# Side-chain substitutions in a minibinder against a VOC domain-containing protein

The binder covers a broad surface of its target, a VOC domain-containing protein: a stretch of largely nonpolar β-strands, bordered by helices and by loops that carry prolines and charged residues.

Target sequence: MSRAQLALRVSDLEASITFYSKLFGTEPAKRREGYANFAITEPPLKLVLIEGEPGQDTRLDHLGVEVDSTGQVNAATTRLRDAGLATFEENDTSCCYALQDKVWVHGPGQEPWEVYVVKADADALGKSAAPNATGDGCHTTQAPEPASASAGCGCG

Starting binder, 64 residues: NSFILTFDKDKGVELEVFDENDDPDDILRLYLYYLSPDKYSIELEYKGKRIRLDLLRFRRRRRR

The predicted pose of the binder on its target:
Amino acid sequence: MSRAQLALRVSDLEASITFYSKLFGTEPAKRREGYANFAITEPPLKLVLIEGEPGQDTRLDHLGVEVDSTGQVNAATTRLRDAGLATFEENDTSCCYALQDKVWVHGPGQEPWEVYVVKADADALGKSAAPNATGDGCHTTQAPEPASASAGCGCG
Amino acid sequence: NSFILTFDKDKGVELEVFDENDDPDDILRLYLYYLSPDKYSIELEYKGKRIRLDLLRFRRRRRR
Repeated sequence: MSRAQLALRVSDLEASITFYSKLFGTEPAKRREGYANFAITEPPLKLVLIEGEPGQDTRLDHLGVEVDSTGQVNAATTRLRDAGLATFEENDTSCCYALQDKVWVHGPGQEPWEVYVVKADADALGKSAAPNATGDGCHTTQAPEPASASAGCGCG
Repeated sequence: NSFILTFDKDKGVELEVFDENDDPDDILRLYLYYLSPDKYSIELEYKGKRIRLDLLRFRRRRRR
């Protein structure tokens, strides 16, 4: 089932978590340092909170739609191109980060929108270096023998 | 399709998300309105309820 994504950058993550938990009647589904998300079913909304600088107003980080399959991402890409929008796809992304297939477009106000599918949670990175270990270098890293010249993330 | 995304340079952006039952009462509608060069309003409408967020005065946030 598809759901809208709303990603906000907030100056006080804990206060924002408290507010949105009350507003939607749901606790966060995931919390990490500087990050939380809510998987809300009514409305069908993925709310993402990203901590920004103290004292800054809440701002829109990006919007999106989570879909159920790569086929739906591909269909969306076609429709957006047919509507004349520039698209940026990540279907050729390295296999590790390809845990999502997605397409980005920018709205007329320059806001980013993504249409994406989660194919496996961050735990399915092939060399274990990629999704869980983004610090591992996106990469590469972990199991890695010394990467040779690479610029590639993960399996690439 | 499980959603329709419509960009309109003058009005903003409309997203409609459908549930699997195609029940018109279960459509989530998200509207993004462009209020000013640095201010947006987002309105969510679902099952007859509406929530509106005025966002993105991040460059002009006063302490209040």

The binder's five strands lie against target strand residues such as A4, L60, L63, V65 and W113, and reach the target loops at E42–P44 and P108–G109. All structures and binding changes here are computed predictions, unconfirmed by measurement. Each design is made from, and compared with, the parent, meaning the best design so far. Substitutions always refer to the binder.

## Design 1: Y46A

Binder Y46, on strand 4, rests against target E42, P43 and P44. With Y46A, predicted affinity is flagged sharply down. Alanine reaches only P43, suggesting that a large side chain is needed to cover this loop.

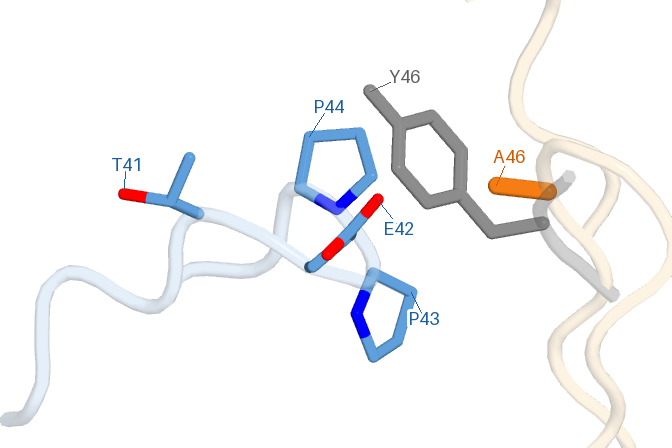
Y46A beside target E42, P43 and P44, with the old side chain gray, the new one orange and target residues blue. Only one of the repeated predictions is pictured each time, with dashes for its possible hydrogen bonds; only those that persist from model to model count as bonds in the text.

## Design 2: L32R

Binder L32, on strand 3, lies against target E111. Checked in silico, L32R looks like a large downgrade. Arginine forms a salt bridge with E111, but binder Y34 loses its hydrogen bond and packing there. The new charge pair may displace a more useful interaction.

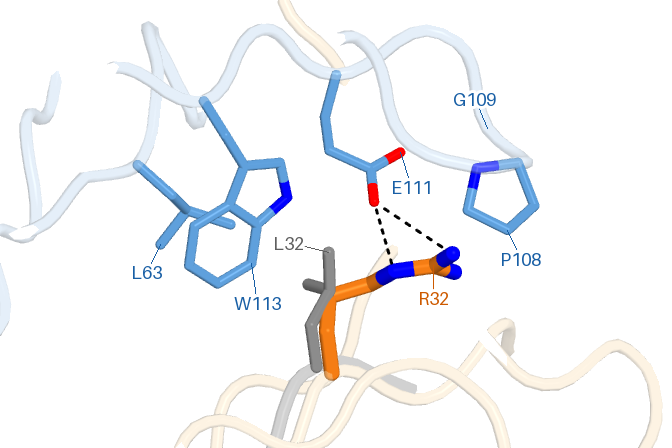
L32R near target L63, E111 and W113.

## Design 3: F3Y + L15I

Binder F3, on strand 1, touches target V65, V67 and V115; binder L15, on strand 2, touches target A4, V65 and W113. It would seem that F3Y + L15I leaves predicted affinity far lower. Tyrosine adds a hydrogen bond to target R79, while isoleucine loses W113. That lost packing is a plausible cause, though neither substitution is tested alone.

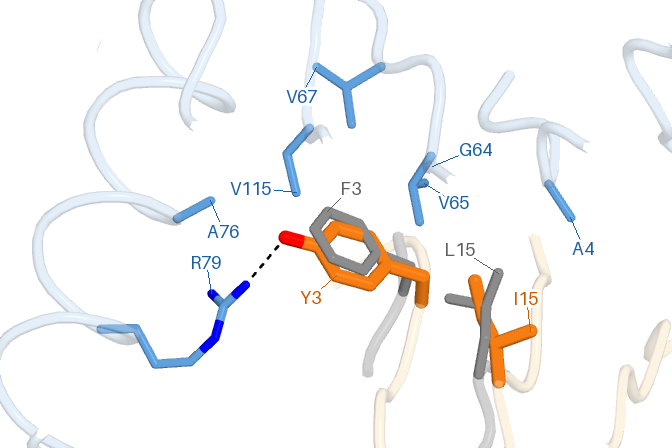
F3Y + L15I among target A4, V65, V67, R79 and V115.

## Design 4: F7Y

Binder F7, on strand 1, nestles among target L85, G107, P108 and W113. The model says F7Y weakens the interface. Tyrosine retains only P108, probably because its hydroxyl is hard to accommodate in this nonpolar site.

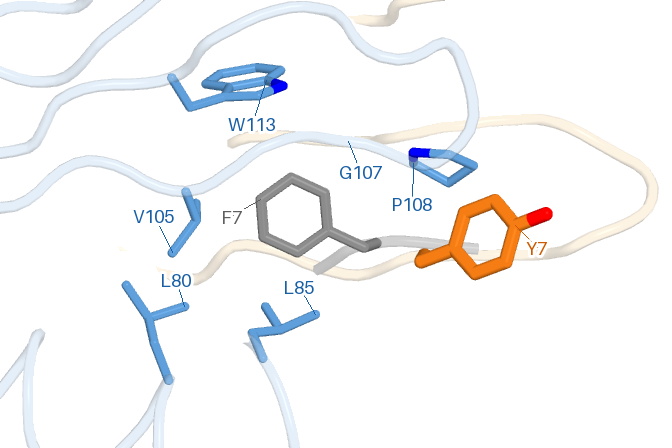
F7Y beside target L85, G107, P108 and W113.

## Design 5: R57S

Binder R57, in the tail after strand 5, has no stable partner on the target. For R57S, the affinity prediction reads flat. Serine only grazes target R59 and L60, and there seems to be little to lose here in this parent.

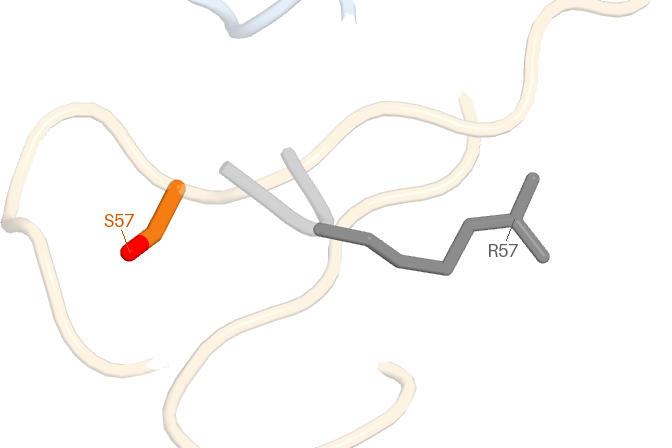
R57S, with the old binder overlaid on the new pose and no target residue near enough to draw.

## Design 6: F7E + L15K

Binder F7 and L15 both contact target W113 and its nonpolar neighbours. In silico, F7E + L15K looks like a major downgrade. The binder can no longer be placed reliably, so its new contacts are unknown. Burying charges in a hydrophobic patch is the likely difficulty.

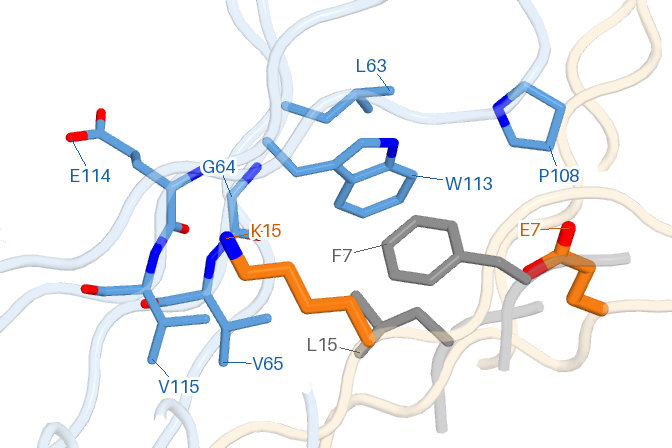
F7E + L15K overlaid on the parent's pose, near target V65, P108 and W113.

## Design 7: Y46W + L56I

Binder Y46 covers target E42–P44, while binder L56, on strand 5, touches target R59 and shares a backbone hydrogen bond with target T58. Y46W + L56I appears to leave predicted affinity about where it was. Both new residues keep those contacts. A backbone bond to target L60 appears, perhaps offset by losses such as the salt bridge from binder K47 to target E42.

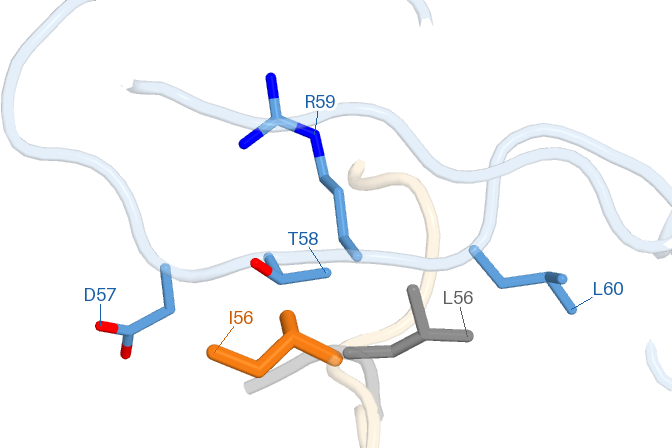
L56I alongside target T58, R59 and L60.

## Design 8: R60K

Binder R60 sits in the tail without a lasting target contact. The model says R60K leaves the interface intact. Lysine finds no partner either, as might be expected of a like-charged swap outside the interface.

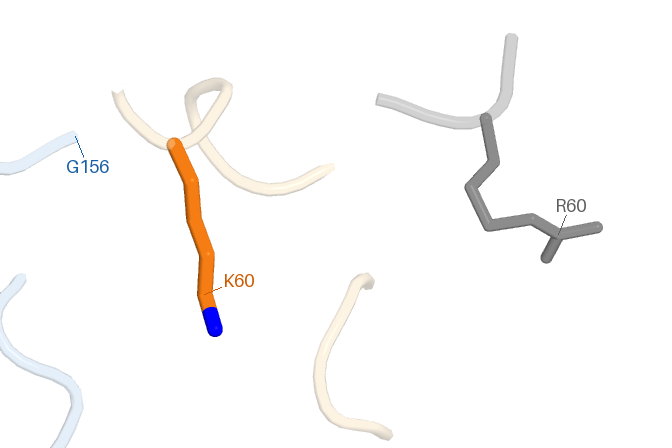
R60K near target G156, with the old binder overlaid on the new pose.

## Design 9: F3W

Binder F3 lies on target V65, V67 and V115. With F3W, computed affinity registers as essentially flat. Tryptophan trades V67 for target helix residues A76 and R79, and binder F7 loses target W113. The site apparently accepts a larger ring without net benefit.

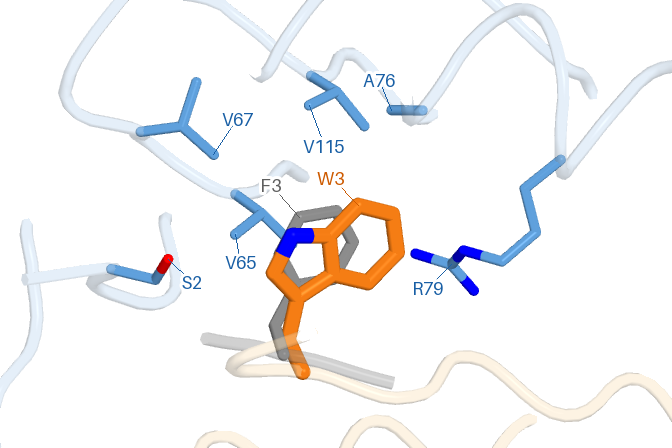
F3W among target V65, V67, A76, R79 and V115.

## Design 10: Y40F

Binder Y40, on strand 4, touches target L60 and hydrogen-bonds to the backbone of target G109. Checked computationally, Y40F looks like an upgrade, and this design becomes the parent. Phenylalanine gives up the hydrogen bond, keeps L60 and gains packing against target E111. The hydroxyl's bond may not repay the cost of stripping away its water.

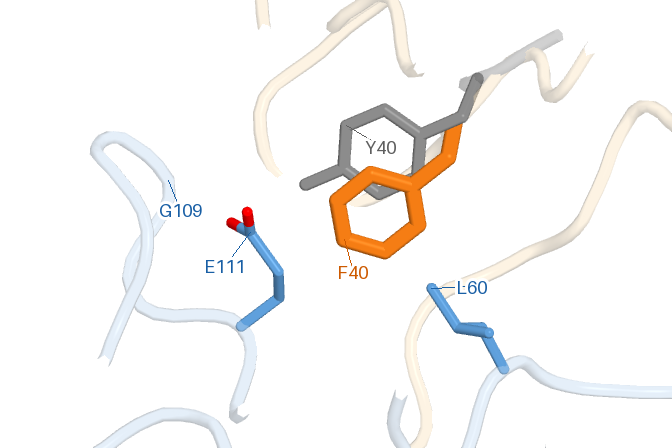
Y40F beside target L60, G109 and E111.

## Design 11: R61F

In the new parent, binder tail residue R61 just brushes target E53. It would seem that R61F leaves predicted affinity lower. Phenylalanine settles on no target residue, and the contacts offer little explanation for the decline.

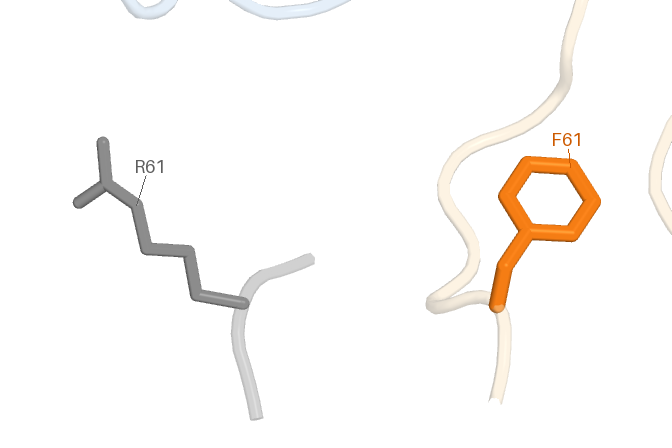
R61F, with the old binder overlaid on the new pose and no target residue within drawing range.

## Design 12: R57H + R60V

In this parent, binder R57 hydrogen-bonds through its backbone to target R59 and also bonds to the backbone of target G109; binder R60 remains free. According to the model, R57H + R60V weakens the interface. Histidine keeps only the G109 bond, and valine skims target R59. Binder F40 loses target E111 and binder I42 loses target L60, so the cost may extend beyond the tail.

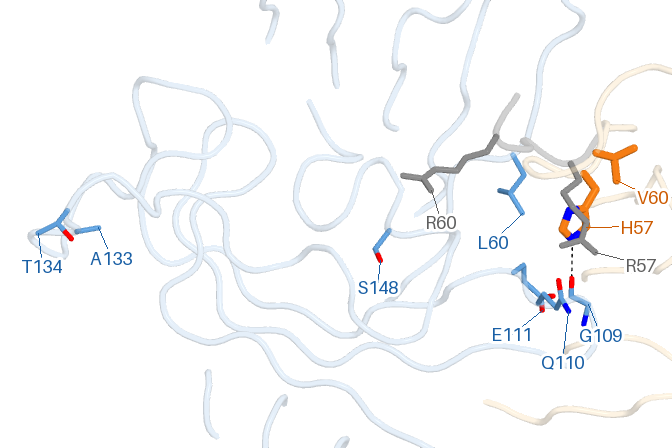
R57H + R60V near target L60, G109, Q110 and E111.

## Design 13: F58W + R59Y

Binder tail residue F58 leans on target R9 and R59 and pairs its backbone with target L60; the binder's own R59 has no regular partner. For F58W + R59Y, predicted affinity is flagged steeply down. Neither new ring holds on to the target. Losing the F58 anchor may be responsible, although the pair does not isolate it.

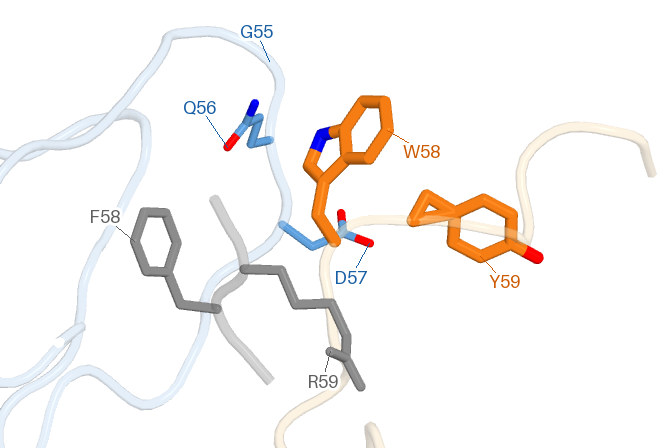
F58W + R59Y near target G55, Q56 and D57, with the old binder overlaid on the new pose.

## Design 14: L56I

Binder L56 now touches target R59 and pairs its backbone with target L60. In silico, L56I looks like a wash. Isoleucine preserves both interactions, consistent with a similarly sized side chain that suits a strand.

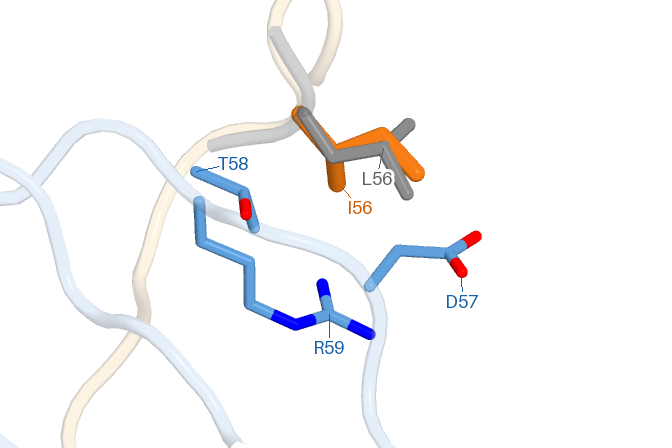
L56I beside target D57, T58 and R59.

## Design 15: Y34F + L56S

Binder Y34, on strand 3, covers target P108, G109 and E111, hydrogen-bonding to E111 and the G109 backbone. Binder L56 lies along target R59 and L60. Y34F + L56S seems to leave predicted affinity much lower. Phenylalanine loses the hydrogen bonds and P108, whereas serine keeps leucine's contacts and adds a backbone bond to target T58. This points toward the missing hydroxyl, though serine may contribute.

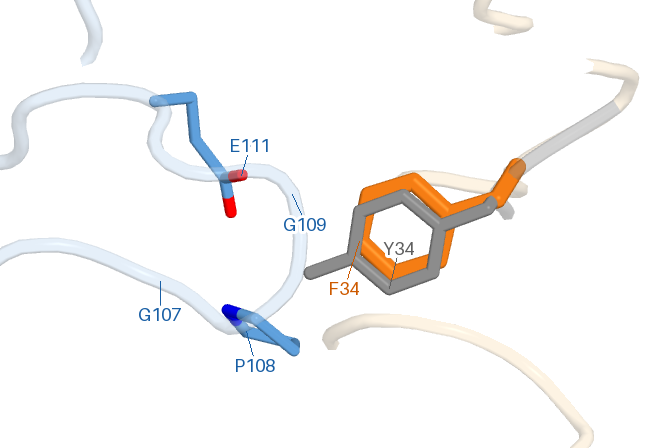
Y34F against target P108, G109 and E111.

## Design 16: F40V + I42V

Binder F40 and I42, on strand 4, both touch target L60, and F40 also meets target E111. The model says F40V + I42V strengthens the interface, and both substitutions pass into the parent. Binder V40 keeps L60, binder V42 shifts to target L6, and binder L56 gains a backbone bond to target T58. Small, strand-favoring valines may let the chains settle together more closely, but their separate contributions are unknown.

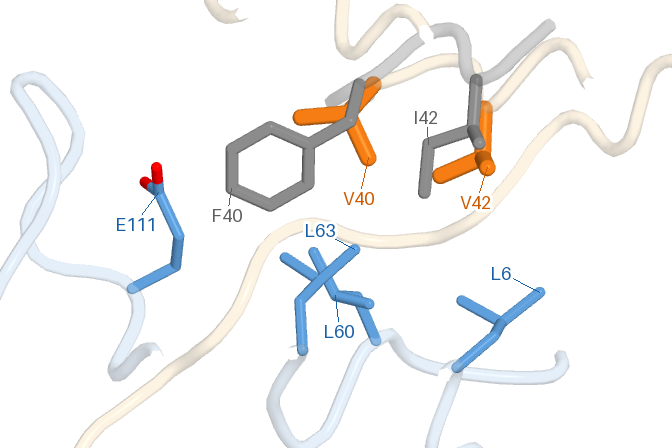
F40V + I42V among target L6, L60, L63 and E111.

## Design 17: Y46W

Binder Y46 still spans target E42, P43 and P44. With Y46W, the affinity prediction comes back about level. Tryptophan covers the same residues, although the salt bridge from binder K47 to target E42 disappears. Either large aromatic seems able to supply the coverage that alanine lacks.

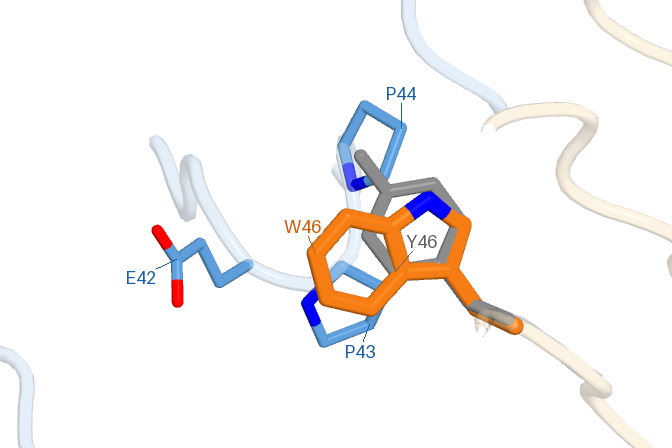
Y46W over target E42, P43 and P44.

## Design 18: Y34I + L56A

Binder Y34 hydrogen-bonds to target G109 and E111 beside P108, and binder L56 rests on target D57 and R59. Checked in silico, Y34I + L56A looks like a severe downgrade. Isoleucine touches only P108, while alanine loses D57 but maintains the backbone pairing. Loss of tyrosine's bonds is again a likely cause, and again it cannot be separated from shrinking position 56.

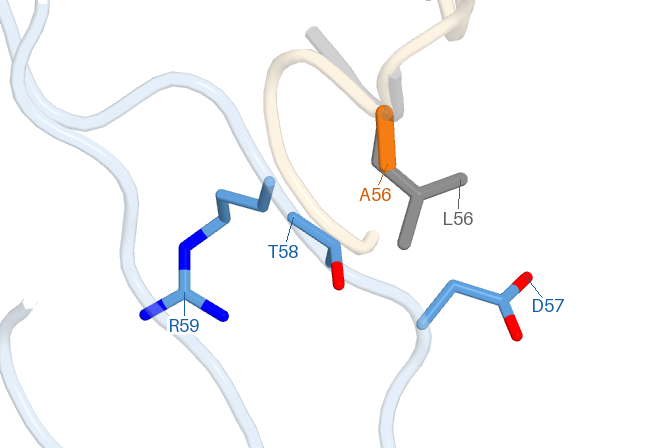
L56A beside target D57, T58 and R59.

## Design 19: L28A + L32E

On binder strand 3, L28 touches target P43 and P44, and L32 touches target E111. It would seem that L28A + L32E leaves predicted affinity far lower. No dependable binding arrangement emerges. Glutamate plausibly repels E111, and alanine may be too short to reach the prolines.

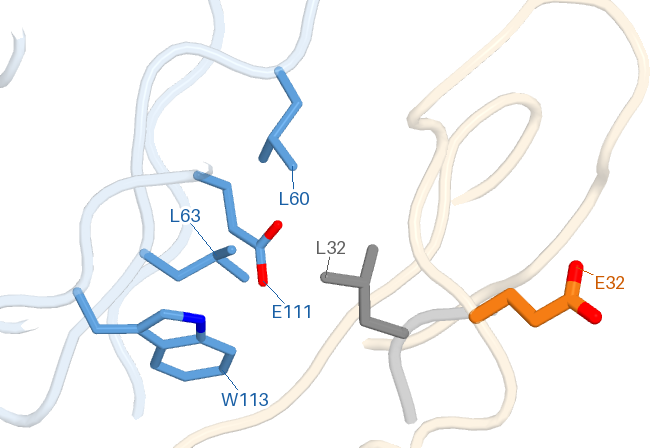
L32E overlaid on the parent's pose, near target L60, L63, E111 and W113.

## The final design: Y40V + I42V

Design 16 is the best overall and is predicted to bind far better than the start. It differs by Y40V + I42V, with position 40 having passed through phenylalanine, and its interface is modelled with confidence.

Final sequence: NSFILTFDKDKGVELEVFDENDDPDDILRLYLYYLSPDKVSVELEYKGKRIRLDLLRFRRRRRR

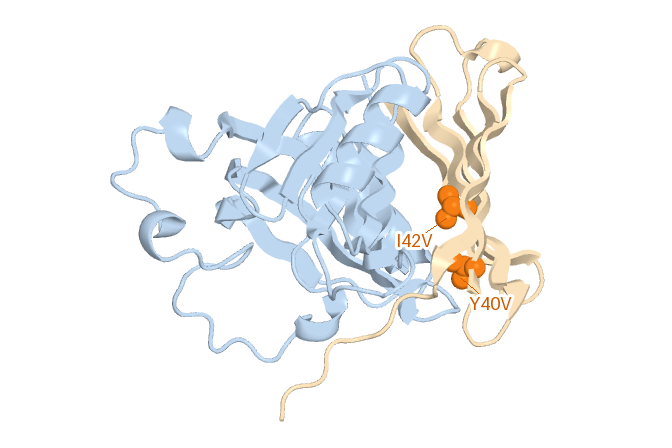
The final complex, with the target pale blue, the binder pale orange and the Y40V + I42V side chains as orange spheres.

## What this target wants from a binder

The predictions favor a continuous nonpolar face. Binder position 3 suits phenylalanine or tryptophan over target V65 and V115, while binder F7 and L15 cover target W113 and its surroundings. Binder L28 and a large aromatic at position 46 cover target P43 and P44. At binder positions 40 and 42, paired valines against target L60 and L6 fare best among the combinations tried.

Polar contacts are favored in particular places. Binder Y34 hydrogen-bonds to target G109 and E111, with the uncharged binder L32 alongside. Binder position 56, as leucine or isoleucine, pairs its backbone with the target around T58 and L60, and binder F58 appears to secure the tail.

The predictions argue against charges at binder positions 7, 15 and 32, a hydroxyl at 7, alanine at 46, and replacing Y34 while shrinking L56, though some of this evidence comes only from paired substitutions. Tail changes are neutral at best. An added salt bridge or hydrogen bond does not guarantee better predicted binding, so each should be weighed against the contacts it disturbs.